# Design review: a minibinder for an archaeal AAA-type ATPase

The target is the ATPase AAA-type core domain-containing protein from Candidatus Pacearchaeota archaeon, possibly a single domain of it.

Target sequence: MKEYKRIYILGPQGSGKTLLAKRISKKLKISSFSLDDIYWKRKYTVKRGEAEKKKLLSKLLGKHKKWIIEGLSTSFVEGAVKQADLVIWLDLDHKLLSYRVIKRQLFGKGSLSGLRGLLNEIRDYKNKKGMYKKHRDLLKGNRKYIVLRSKRDVKKFLDELNNFTKTD

Starting binder, 75 residues: QELSREELAEVFANLEFDDPAEFFSYMLKQGPGARKALLEAAKEVPEEMFRELFSDENGKPLLAALLELKKEAEQ

Predicted structure:
Amino acid sequence: MKEYKRIYILGPQGSGKTLLAKRISKKLKISSFSLDDIYWKRKYTVKRGEAEKKKLLSKLLGKHKKWIIEGLSTSFVEGAVKQADLVIWLDLDHKLLSYRVIKRQLFGKGSLSGLRGLLNEIRDYKNKKGMYKKHRDLLKGNRKYIVLRSKRDVKKFLDELNNFTKTD
Amino acid sequence: QELSREELAEVFANLEFDDPAEFFSYMLKQGPGARKALLEAAKEVPEEMFRELFSDENGKPLLAALLELKKEAEQ
Repeated sequence: MKEYKRIYILGPQGSGKTLLAKRISKKLKISSFSLDDIYWKRKYTVKRGEAEKKKLLSKLLGKHKKWIIEGLSTSFVEGAVKQADLVIWLDLDHKLLSYRVIKRQLFGKGSLSGLRGLLNEIRDYKNKKGMYKKHRDLLKGNRKYIVLRSKRDVKKFLDELNNFTKTD
Repeated sequence: QELSREELAEVFANLEFDDPAEFFSYMLKQGPGARKALLEAAKEVPEEMFRELFSDENGKPLLAALLELKKEAEQ
């Protein structure tokens, strides 16, 4: 039986990284952490510098022997990705991502002013540019990553985790 | 009666769609409040992006209506 202790989840805006992290956390009883809490000093307004981000991530990794980390950013995360015994790449269809981002910006307490930028990022990801390339390069040579390309793939993965919990 | 943004959020809290065409089609059927919310989103989305997002068979019938909506929103 495979036992996952350190799981890294990456993917574009709207891919459901946070929800997947929470579902895995509940099933495996492993704490989950969002890179957004490290990336931002003040969420969506004040960014942290690269050295501070690396230091905070290093502290998190030293503090926890088991963890789930999810995020978009790539510039400071190589150490965590190397330590992961499973890396999950959420590469979902761009129309699903666009729907989710539009719904979130319409009905959340945030501002629609960022919607254009988010949709441009999703378009770039579909065309294998921008963050897609950074995510691909981050995983180059890694033998412990899987790609989930649909809601069906995500469901299948979660069902397989239930099989682990059944043997307990 | 016109639904508020918060009431629309409650309607959509447990609804899941696969693409923008399904979402926008459902929104347009919900009345003036939903139309107003779509206008607010339309202001922020370039025309070219609307054309890309609604380029398939499900989206094409909505595209003309959405471009008219966007035109209204821009004054």

All structures and binding changes described here come from computation, not experiment.

## Round 1: Glu44His and Met49Gln

In a word, the prediction for Glu44His with Met49Gln is "worse". In binder helix 3, His44 keeps glutamate's packing against target Leu112 and Leu115 and adds a hydrogen bond to the Leu112 backbone. In helix 4, Gln49 holds target Leu119 but gives up methionine's contact with Asn120. That loss may matter here, though the effects cannot be separated. The starting design remains the baseline.

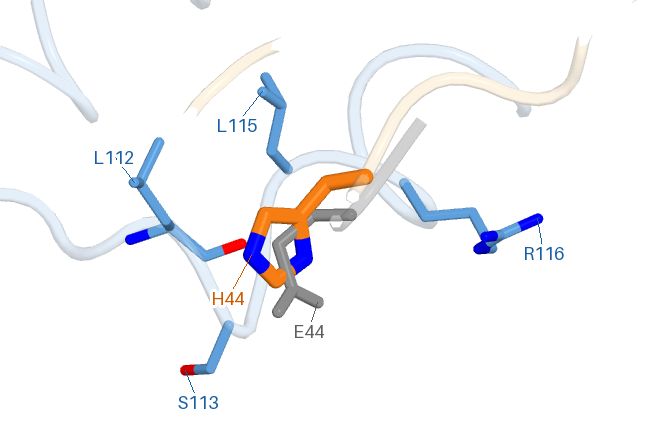
Glu44His beside target Leu112, Ser113, Leu115 and Arg116, with the old side chain gray, the new one orange and target residues blue. Each close-up shows one of several predicted models, with close polar atoms joined by dashes; only those that persist from model to model count as bonds in the text.

## Round 2: Phe12Met and Glu44Phe

Per the model, Phe12Met with Glu44Phe probably leaves affinity about where it was. In helix 1, Met12 preserves the backbone hydrogen bond to target Lys103 and the packing on Phe107. Phe44 adds target Ser113 to its leucine contacts, but the binder's first loop loses hydrogen bonds from Leu15 to target Tyr99 and from Asp18 to Leu96. Gains and losses may cancel, and neither substitution is kept.

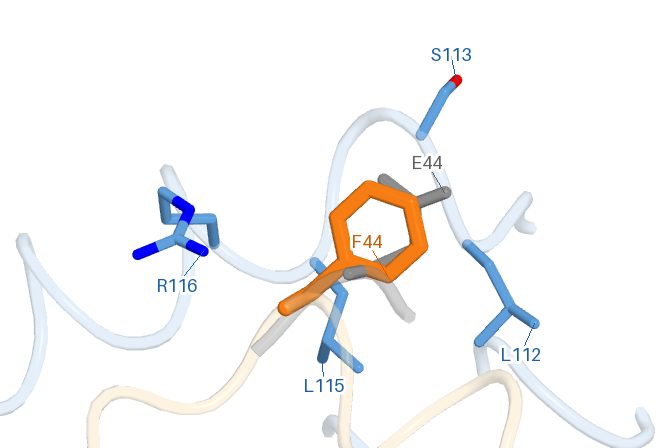
Glu44Phe with target Leu112, Ser113, Leu115 and Arg116.

## Round 3: Leu15Ile and Glu44Ile

Checked in silico, Leu15Ile with Glu44Ile looks like a downgrade. Ile44 extends its packing to target Arg116, but loop residue 15 no longer hydrogen-bonds through its backbone to target Tyr99 and Lys103. Binder Asp18 and Asp19 also lose contacts. Isoleucine branches close to the backbone and may distort this loop. The baseline stands.

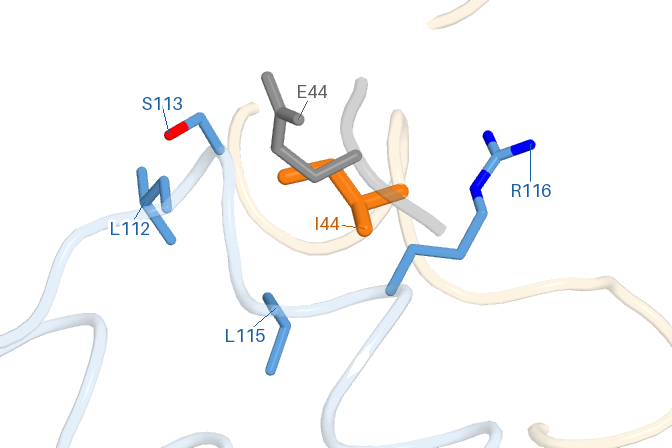
Glu44Ile with target Leu112, Ser113, Leu115 and Arg116.

## Round 4: Asp18Asn, Asp19Glu and Phe23Tyr

With Asp18Asn, Asp19Glu and Phe23Tyr, the binder is expected to bind far less tightly. The model cannot place it reliably, so only the old contacts offer clues. Asn18 removes the charge that pairs with target Lys151, and Glu19 lengthens a loop residue resting on target Lys95. In helix 2, Tyr23 adds a hydroxyl to a ring surrounded by target Tyr99, Ile102, Lys103, Leu106 and Phe107, where burying a polar group could be costly. None is kept.

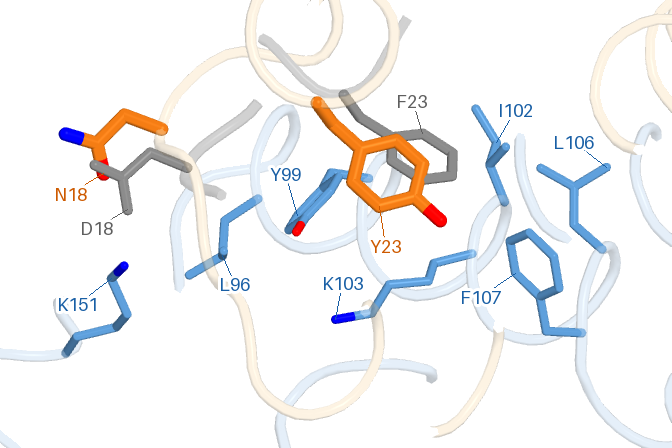
Phe23Tyr and Asp18Asn with target Leu96, Tyr99, Ile102, Lys103, Leu106, Phe107 and Lys151.

## Round 5: Phe12Met and Glu44His

With Phe12Met and Glu44His installed, the design is predicted to be a roughly equivalent binder. His44 again hydrogen-bonds to the backbone of target Leu112, and Met12 lies against target Lys103 as well as Phe107. Perhaps offsetting this, binder Arg5 slips off target Phe107, and the loop hydrogen bonds lost in round 2 disappear again. The baseline is unchanged.

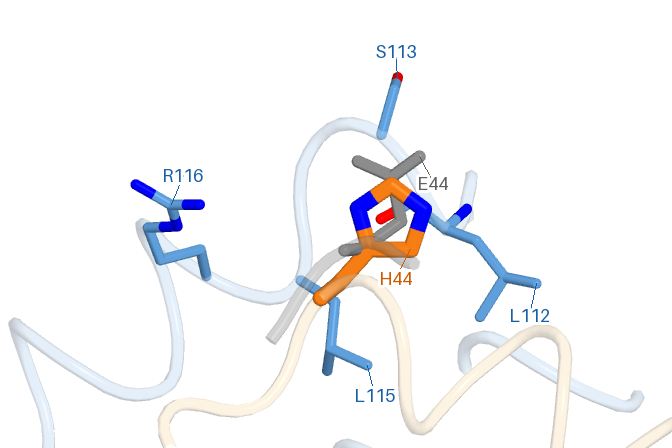
Glu44His with target Leu112, Ser113, Leu115 and Arg116.

## Round 6: Glu16Asp and Phe17Tyr

For Glu16Asp with Phe17Tyr, the computed call is much worse. No dependable complex emerges. In the baseline's first loop, Glu16 forms a salt bridge with target Arg100, while Phe17 packs against target Tyr99 and hydrogen-bonds to it through the backbone. Aspartate may be too short for that bridge, and tyrosine's hydroxyl may not fit. Both are dropped.

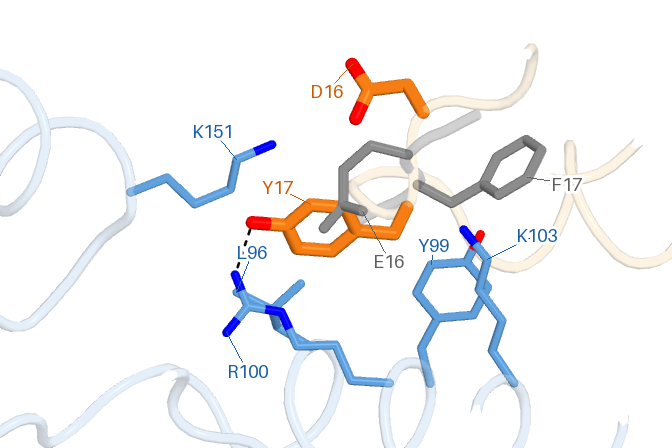
Phe17Tyr and Glu16Asp with target Leu96, Tyr99, Arg100, Lys103 and Lys151.

## Round 7: Leu8Val and Phe17Tyr

Summed up briefly, Leu8Val with Phe17Tyr is predicted to be far worse. The binding geometry is again unresolved. Valine shortens a helix 1 side chain that reaches target Phe107, which could contribute. However, Tyr17 is common to this round and the previous one, making it the likelier cause. The baseline stays.

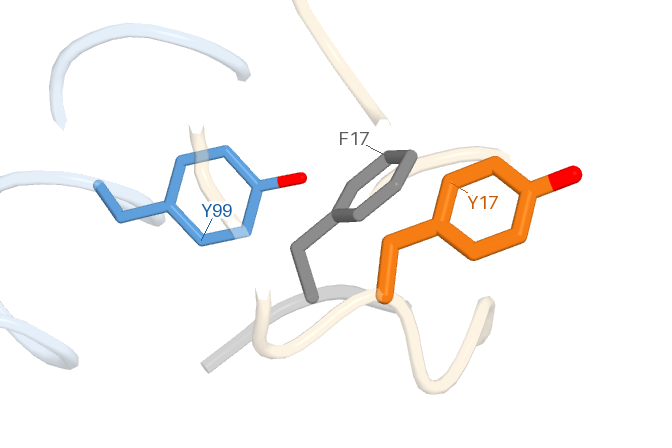
Phe17Tyr beside target Tyr99.

## Round 8: Phe12Met and Phe17Leu

According to the model, Phe12Met with Phe17Leu probably lowers affinity sharply. The variant has no trustworthy placement. Because Met12 is tolerated in rounds 2 and 5, suspicion falls on Leu17. Leucine is hydrophobic but lacks the flat ring that phenylalanine presents to target Tyr99, so hydrophobicity alone seems insufficient. Neither substitution is retained.

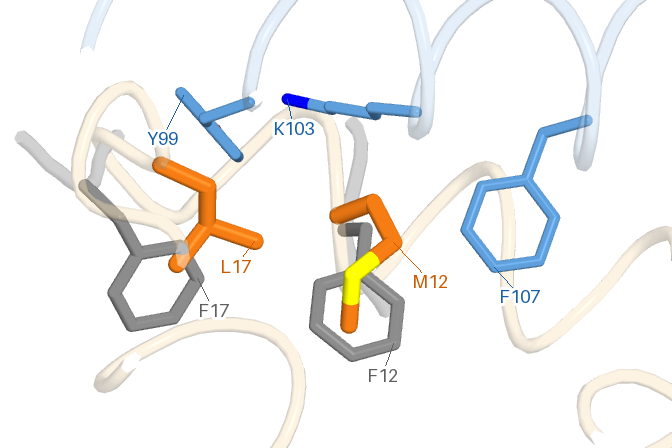
Phe17Leu and Phe12Met, laid onto the earlier design's pose, with target Tyr99, Lys103 and Phe107.

## Round 9: Arg5Glu and Phe17Ile

In silico, Arg5Glu with Phe17Ile looks like a severe downgrade. The model settles on no clear arrangement. Baseline Arg5, in helix 1, touches target Phe107 and hydrogen-bonds to the Leu106 backbone, a donor role that glutamate cannot fill. Ile17 again removes the ring beside target Tyr99. Either could be responsible, and both are discarded.

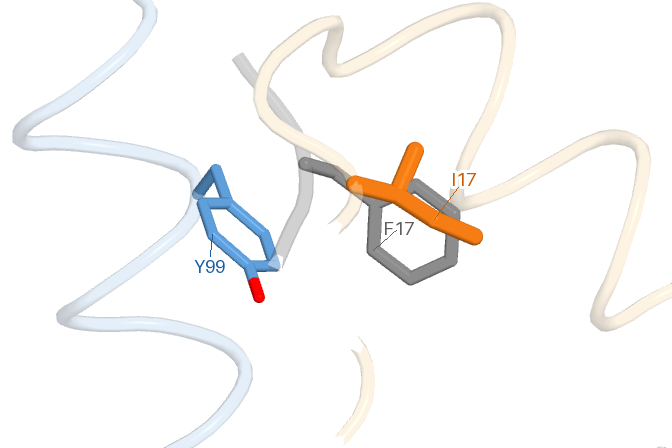
Phe17Ile, laid onto the earlier design's pose, beside target Tyr99.

## Round 10: Phe17Trp and Ala37Lys

With Phe17Trp and Ala37Lys, binding is expected to be much weaker. The complex is too uncertain to read. Tryptophan keeps an aromatic ring at position 17 but may be too bulky. In helix 3, Ala37 only grazes target Leu106, and lysine would bring a charge toward that hydrophobic surface. The baseline holds.

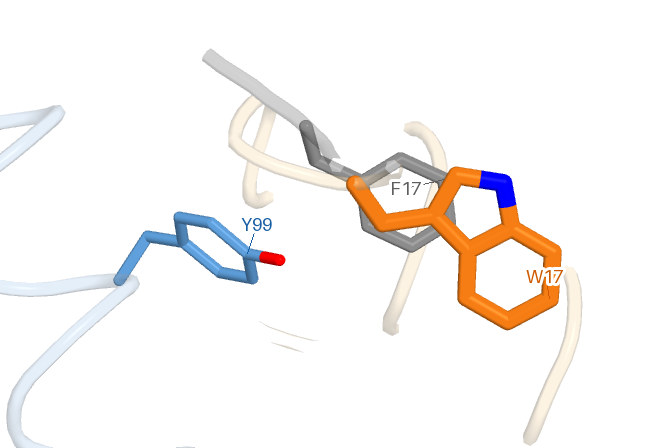
Phe17Trp, laid onto the earlier design's pose, beside target Tyr99.

## Round 11: Glu44His and Val45Met

With Glu44His and Val45Met in place, the model predicts a superior binder. His44 makes its hydrogen bond to the target Leu112 backbone. In the adjoining loop, Met45 keeps target Leu119 and trades Leu115 for Ile102, while binder Leu53 settles against target Ser98. His44 brings no net gain with its earlier partners, so methionine's longer hydrophobic reach plausibly helps, alone or in combination. Both substitutions enter the baseline.

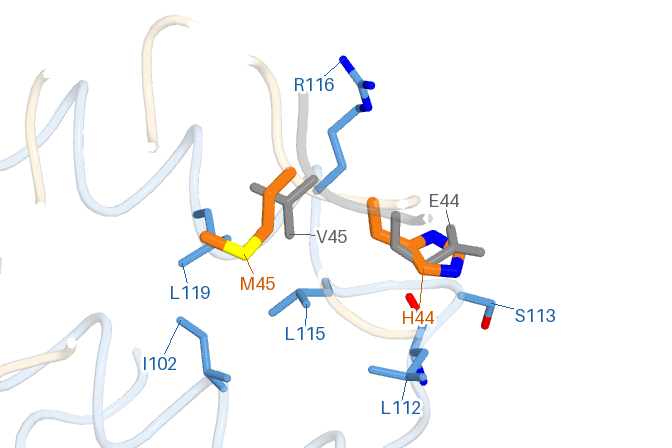
Glu44His and Val45Met with target Ile102, Leu112, Ser113, Leu115, Arg116 and Leu119.

## Round 12: Pro20Gln, Glu52Gln and Leu53Phe

The predicted verdict on Pro20Gln, Glu52Gln and Leu53Phe is far worse. No reliable binding mode is found. Pro20 begins helix 2 and nestles against target Lys95, Ser98 and Tyr99, a fit that flexible glutamine may lose. In helix 4, Gln52 removes the charge paired with target Arg123, and Phe53 adds bulk beside target Ser98. The cause cannot be singled out, and the round 11 baseline stays.

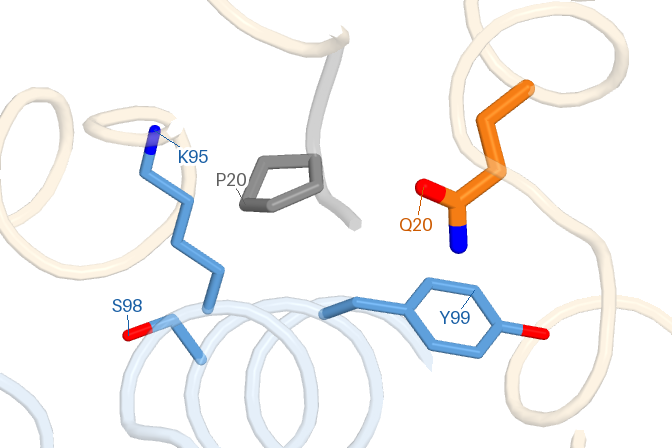
Pro20Gln, laid onto the earlier design's pose, with target Lys95, Ser98 and Tyr99.

## Round 13: Met27Phe, Glu48Ile and Leu53Met

In short, Met27Phe, Glu48Ile and Leu53Met are computed to be much worse. The binder's position becomes uncertain. Phe27 puts a rigid ring where a helix 2 methionine adapts to target Phe107. In helix 4, Ile48 cannot keep glutamate's salt bridge to target Arg123, and Met53 changes the shape facing target Ser98. Any of these might contribute, and none is carried forward.

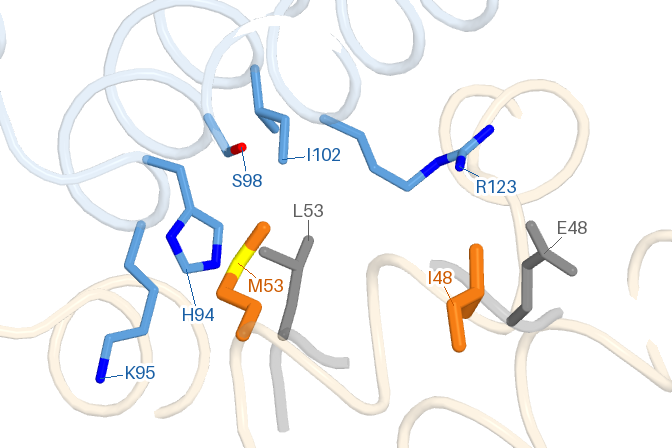
Leu53Met and Glu48Ile with target His94, Lys95, Ser98, Ile102 and Arg123.

## Round 14: Phe12His, Phe17Leu and Leu53Met

Per the model, Phe12His, Phe17Leu and Leu53Met probably reduce affinity greatly. Again, no credible complex forms. His12 places a more polar ring by target Phe107, while Leu17 and Met53 have each appeared in an earlier steep decline. Losing the phenylalanine against target Tyr99 could be explanation enough, so little is learned about the other positions. The baseline is retained.

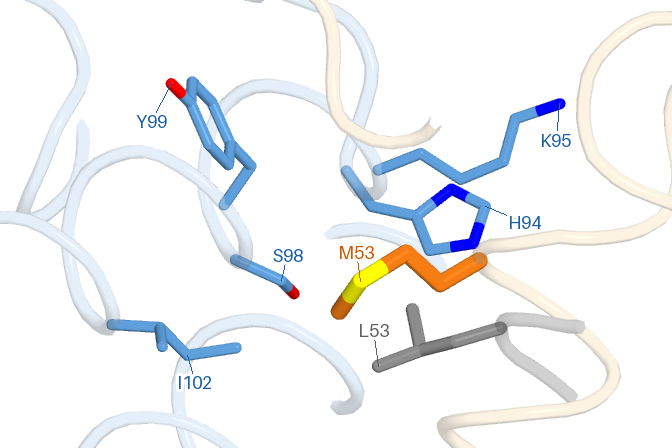
Leu53Met with target His94, Lys95, Ser98, Tyr99 and Ile102.

## Round 15: Ala37Met and Pro46Thr

Evaluated in silico, Ala37Met with Pro46Thr looks like an upgrade. Met37 packs against target Leu106 and Phe107, which alanine is too short to cover. In the loop before helix 4, Thr46 keeps proline's contact with target Arg116. The gain comes even though binder Phe12 and Leu15 lose their backbone hydrogen bonds to the target. Added hydrophobic coverage is a plausible reason, although Met37 is not tested alone. Both join the baseline.

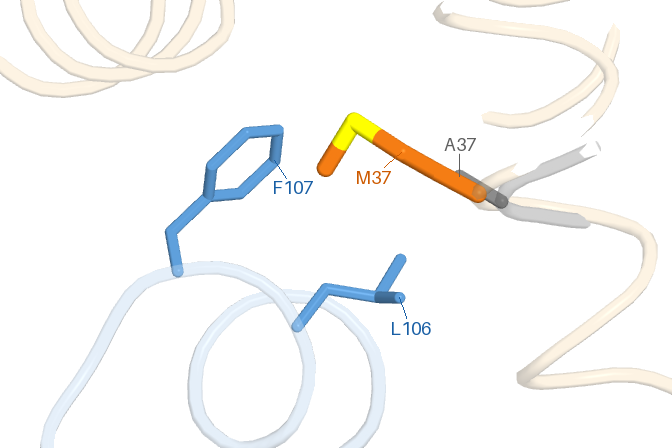
Ala37Met with target Leu106 and Phe107.

## Round 16: Glu16Asp, Leu53Ile and Asp56Glu

With Glu16Asp, Leu53Ile and Asp56Glu, the binder is expected to bind less tightly. Glu16 in this baseline touches target Tyr99 and pairs with Arg100 and Lys151, whereas the shorter Asp16 keeps only Lys151. Loop residue 56 loses its salt bridge to target Lys95, and binder residues 18 to 20 shed contacts too. Ile53 gains target Leu119, apparently without compensating. Preserving charge does not seem to be enough when length changes. All are dropped.

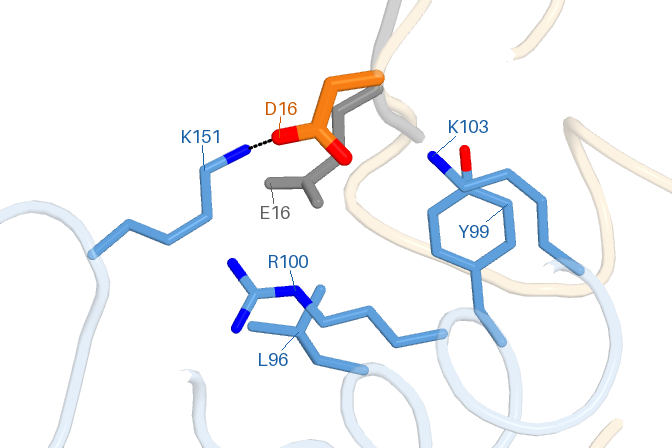
Glu16Asp with target Leu96, Tyr99, Arg100, Lys103 and Lys151.

## Round 17: Phe12Met, Met49Gln and Glu52Phe

With Phe12Met, Met49Gln and Glu52Phe installed, the design is predicted to be a stronger binder. Phe52 exchanges the salt bridge to target Arg123 for packing against His94, Arg123 and Lys126, whose long or ring-bearing side chains can support an aromatic group. Gln49 hydrogen-bonds to target Asn120 and the Arg116 backbone, which it does not do in round 1, suggesting that its value depends on its neighbors.

The backbone hydrogen bonds at binder positions 12 and 15 return, and His44 gains one to target Arg116, although Met45 leaves target Ile102. Credit cannot be divided, and all three substitutions enter the baseline.

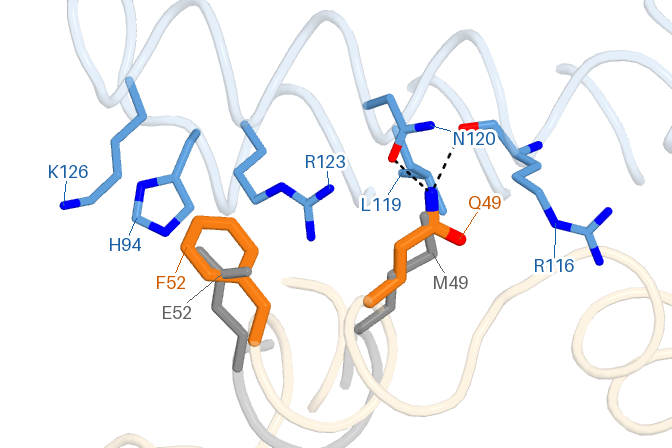
Glu52Phe and Met49Gln with target His94, Arg116, Leu119, Asn120, Arg123 and Lys126.

## Round 18: Ala9Thr, Ala41Leu and Ser55Asp

For Ala9Thr, Ala41Leu and Ser55Asp, the model's call is little difference. Thr9 keeps alanine's contact with target Phe107, Leu41 in helix 3 swaps target Leu106 for Ile102, and position 55 makes no lasting contact either way. Binder Leu8, Leu15 and Glu16 lose contacts, and Lys70 approaches the like-charged target Arg116. These changes do not explain why the outcome stays level. The baseline stands.

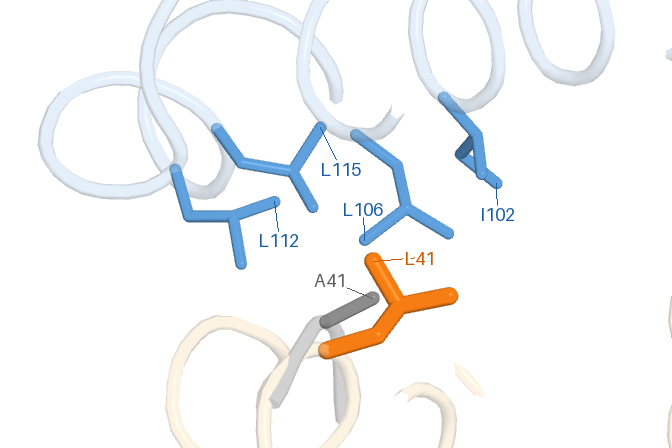
Ala41Leu with target Ile102, Leu106, Leu112 and Leu115.

## The final design

The best design is the round 17 baseline, carrying Phe12Met, Ala37Met, Glu44His, Val45Met, Pro46Thr, Met49Gln and Glu52Phe. It is predicted to bind far better than the start, with a confidently modelled interface.

Final sequence: QELSREELAEVMANLEFDDPAEFFSYMLKQGPGARKMLLEAAKHMTEEQFRFLFSDENGKPLLAALLELKKEAEQ

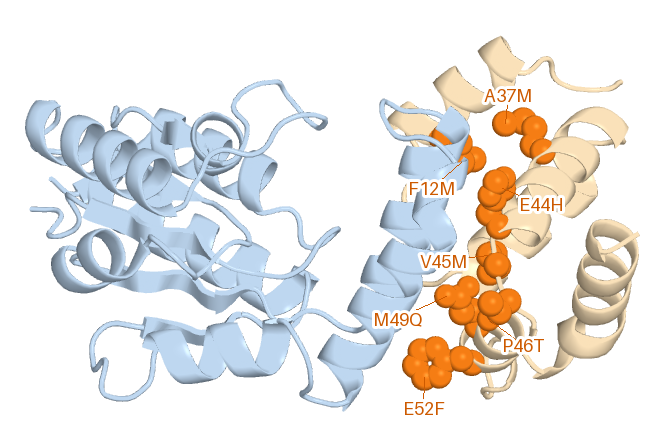
The final complex, with the target pale blue, the binder pale orange and side chains that differ from the start as orange spheres.

## What this target wants from a binder

The predictions favor hydrophobic coverage of target Ile102, Leu106 and Phe107. Binder Phe23 sits at the center, supported by Leu8, Phe24, Met27 and methionines at 12 and 37. Around target Tyr99, they favor keeping the original loop and helix start, particularly Leu15, Phe17 and Pro20. Every variant replacing Phe17 fares far worse, though each also carries another substitution.

Acidic residues of suitable length appear to serve the basic rim: binder Glu16 for target Arg100 and Lys151, Asp18 for Lys151, Glu48 for Arg123 and Asp56 for Lys95. Along target residues 112 to 126, the predictions favor binder His44 and Gln49 for hydrogen bonding combined with packing, Met45 against the leucines, and an aromatic ring at 52.

They argue against reshaping the 15 to 20 loop and suggest caution over polar groups at 23 or any replacement of Leu53. Since substitutions are tested only in groups, these preferences belong most securely to the combinations described.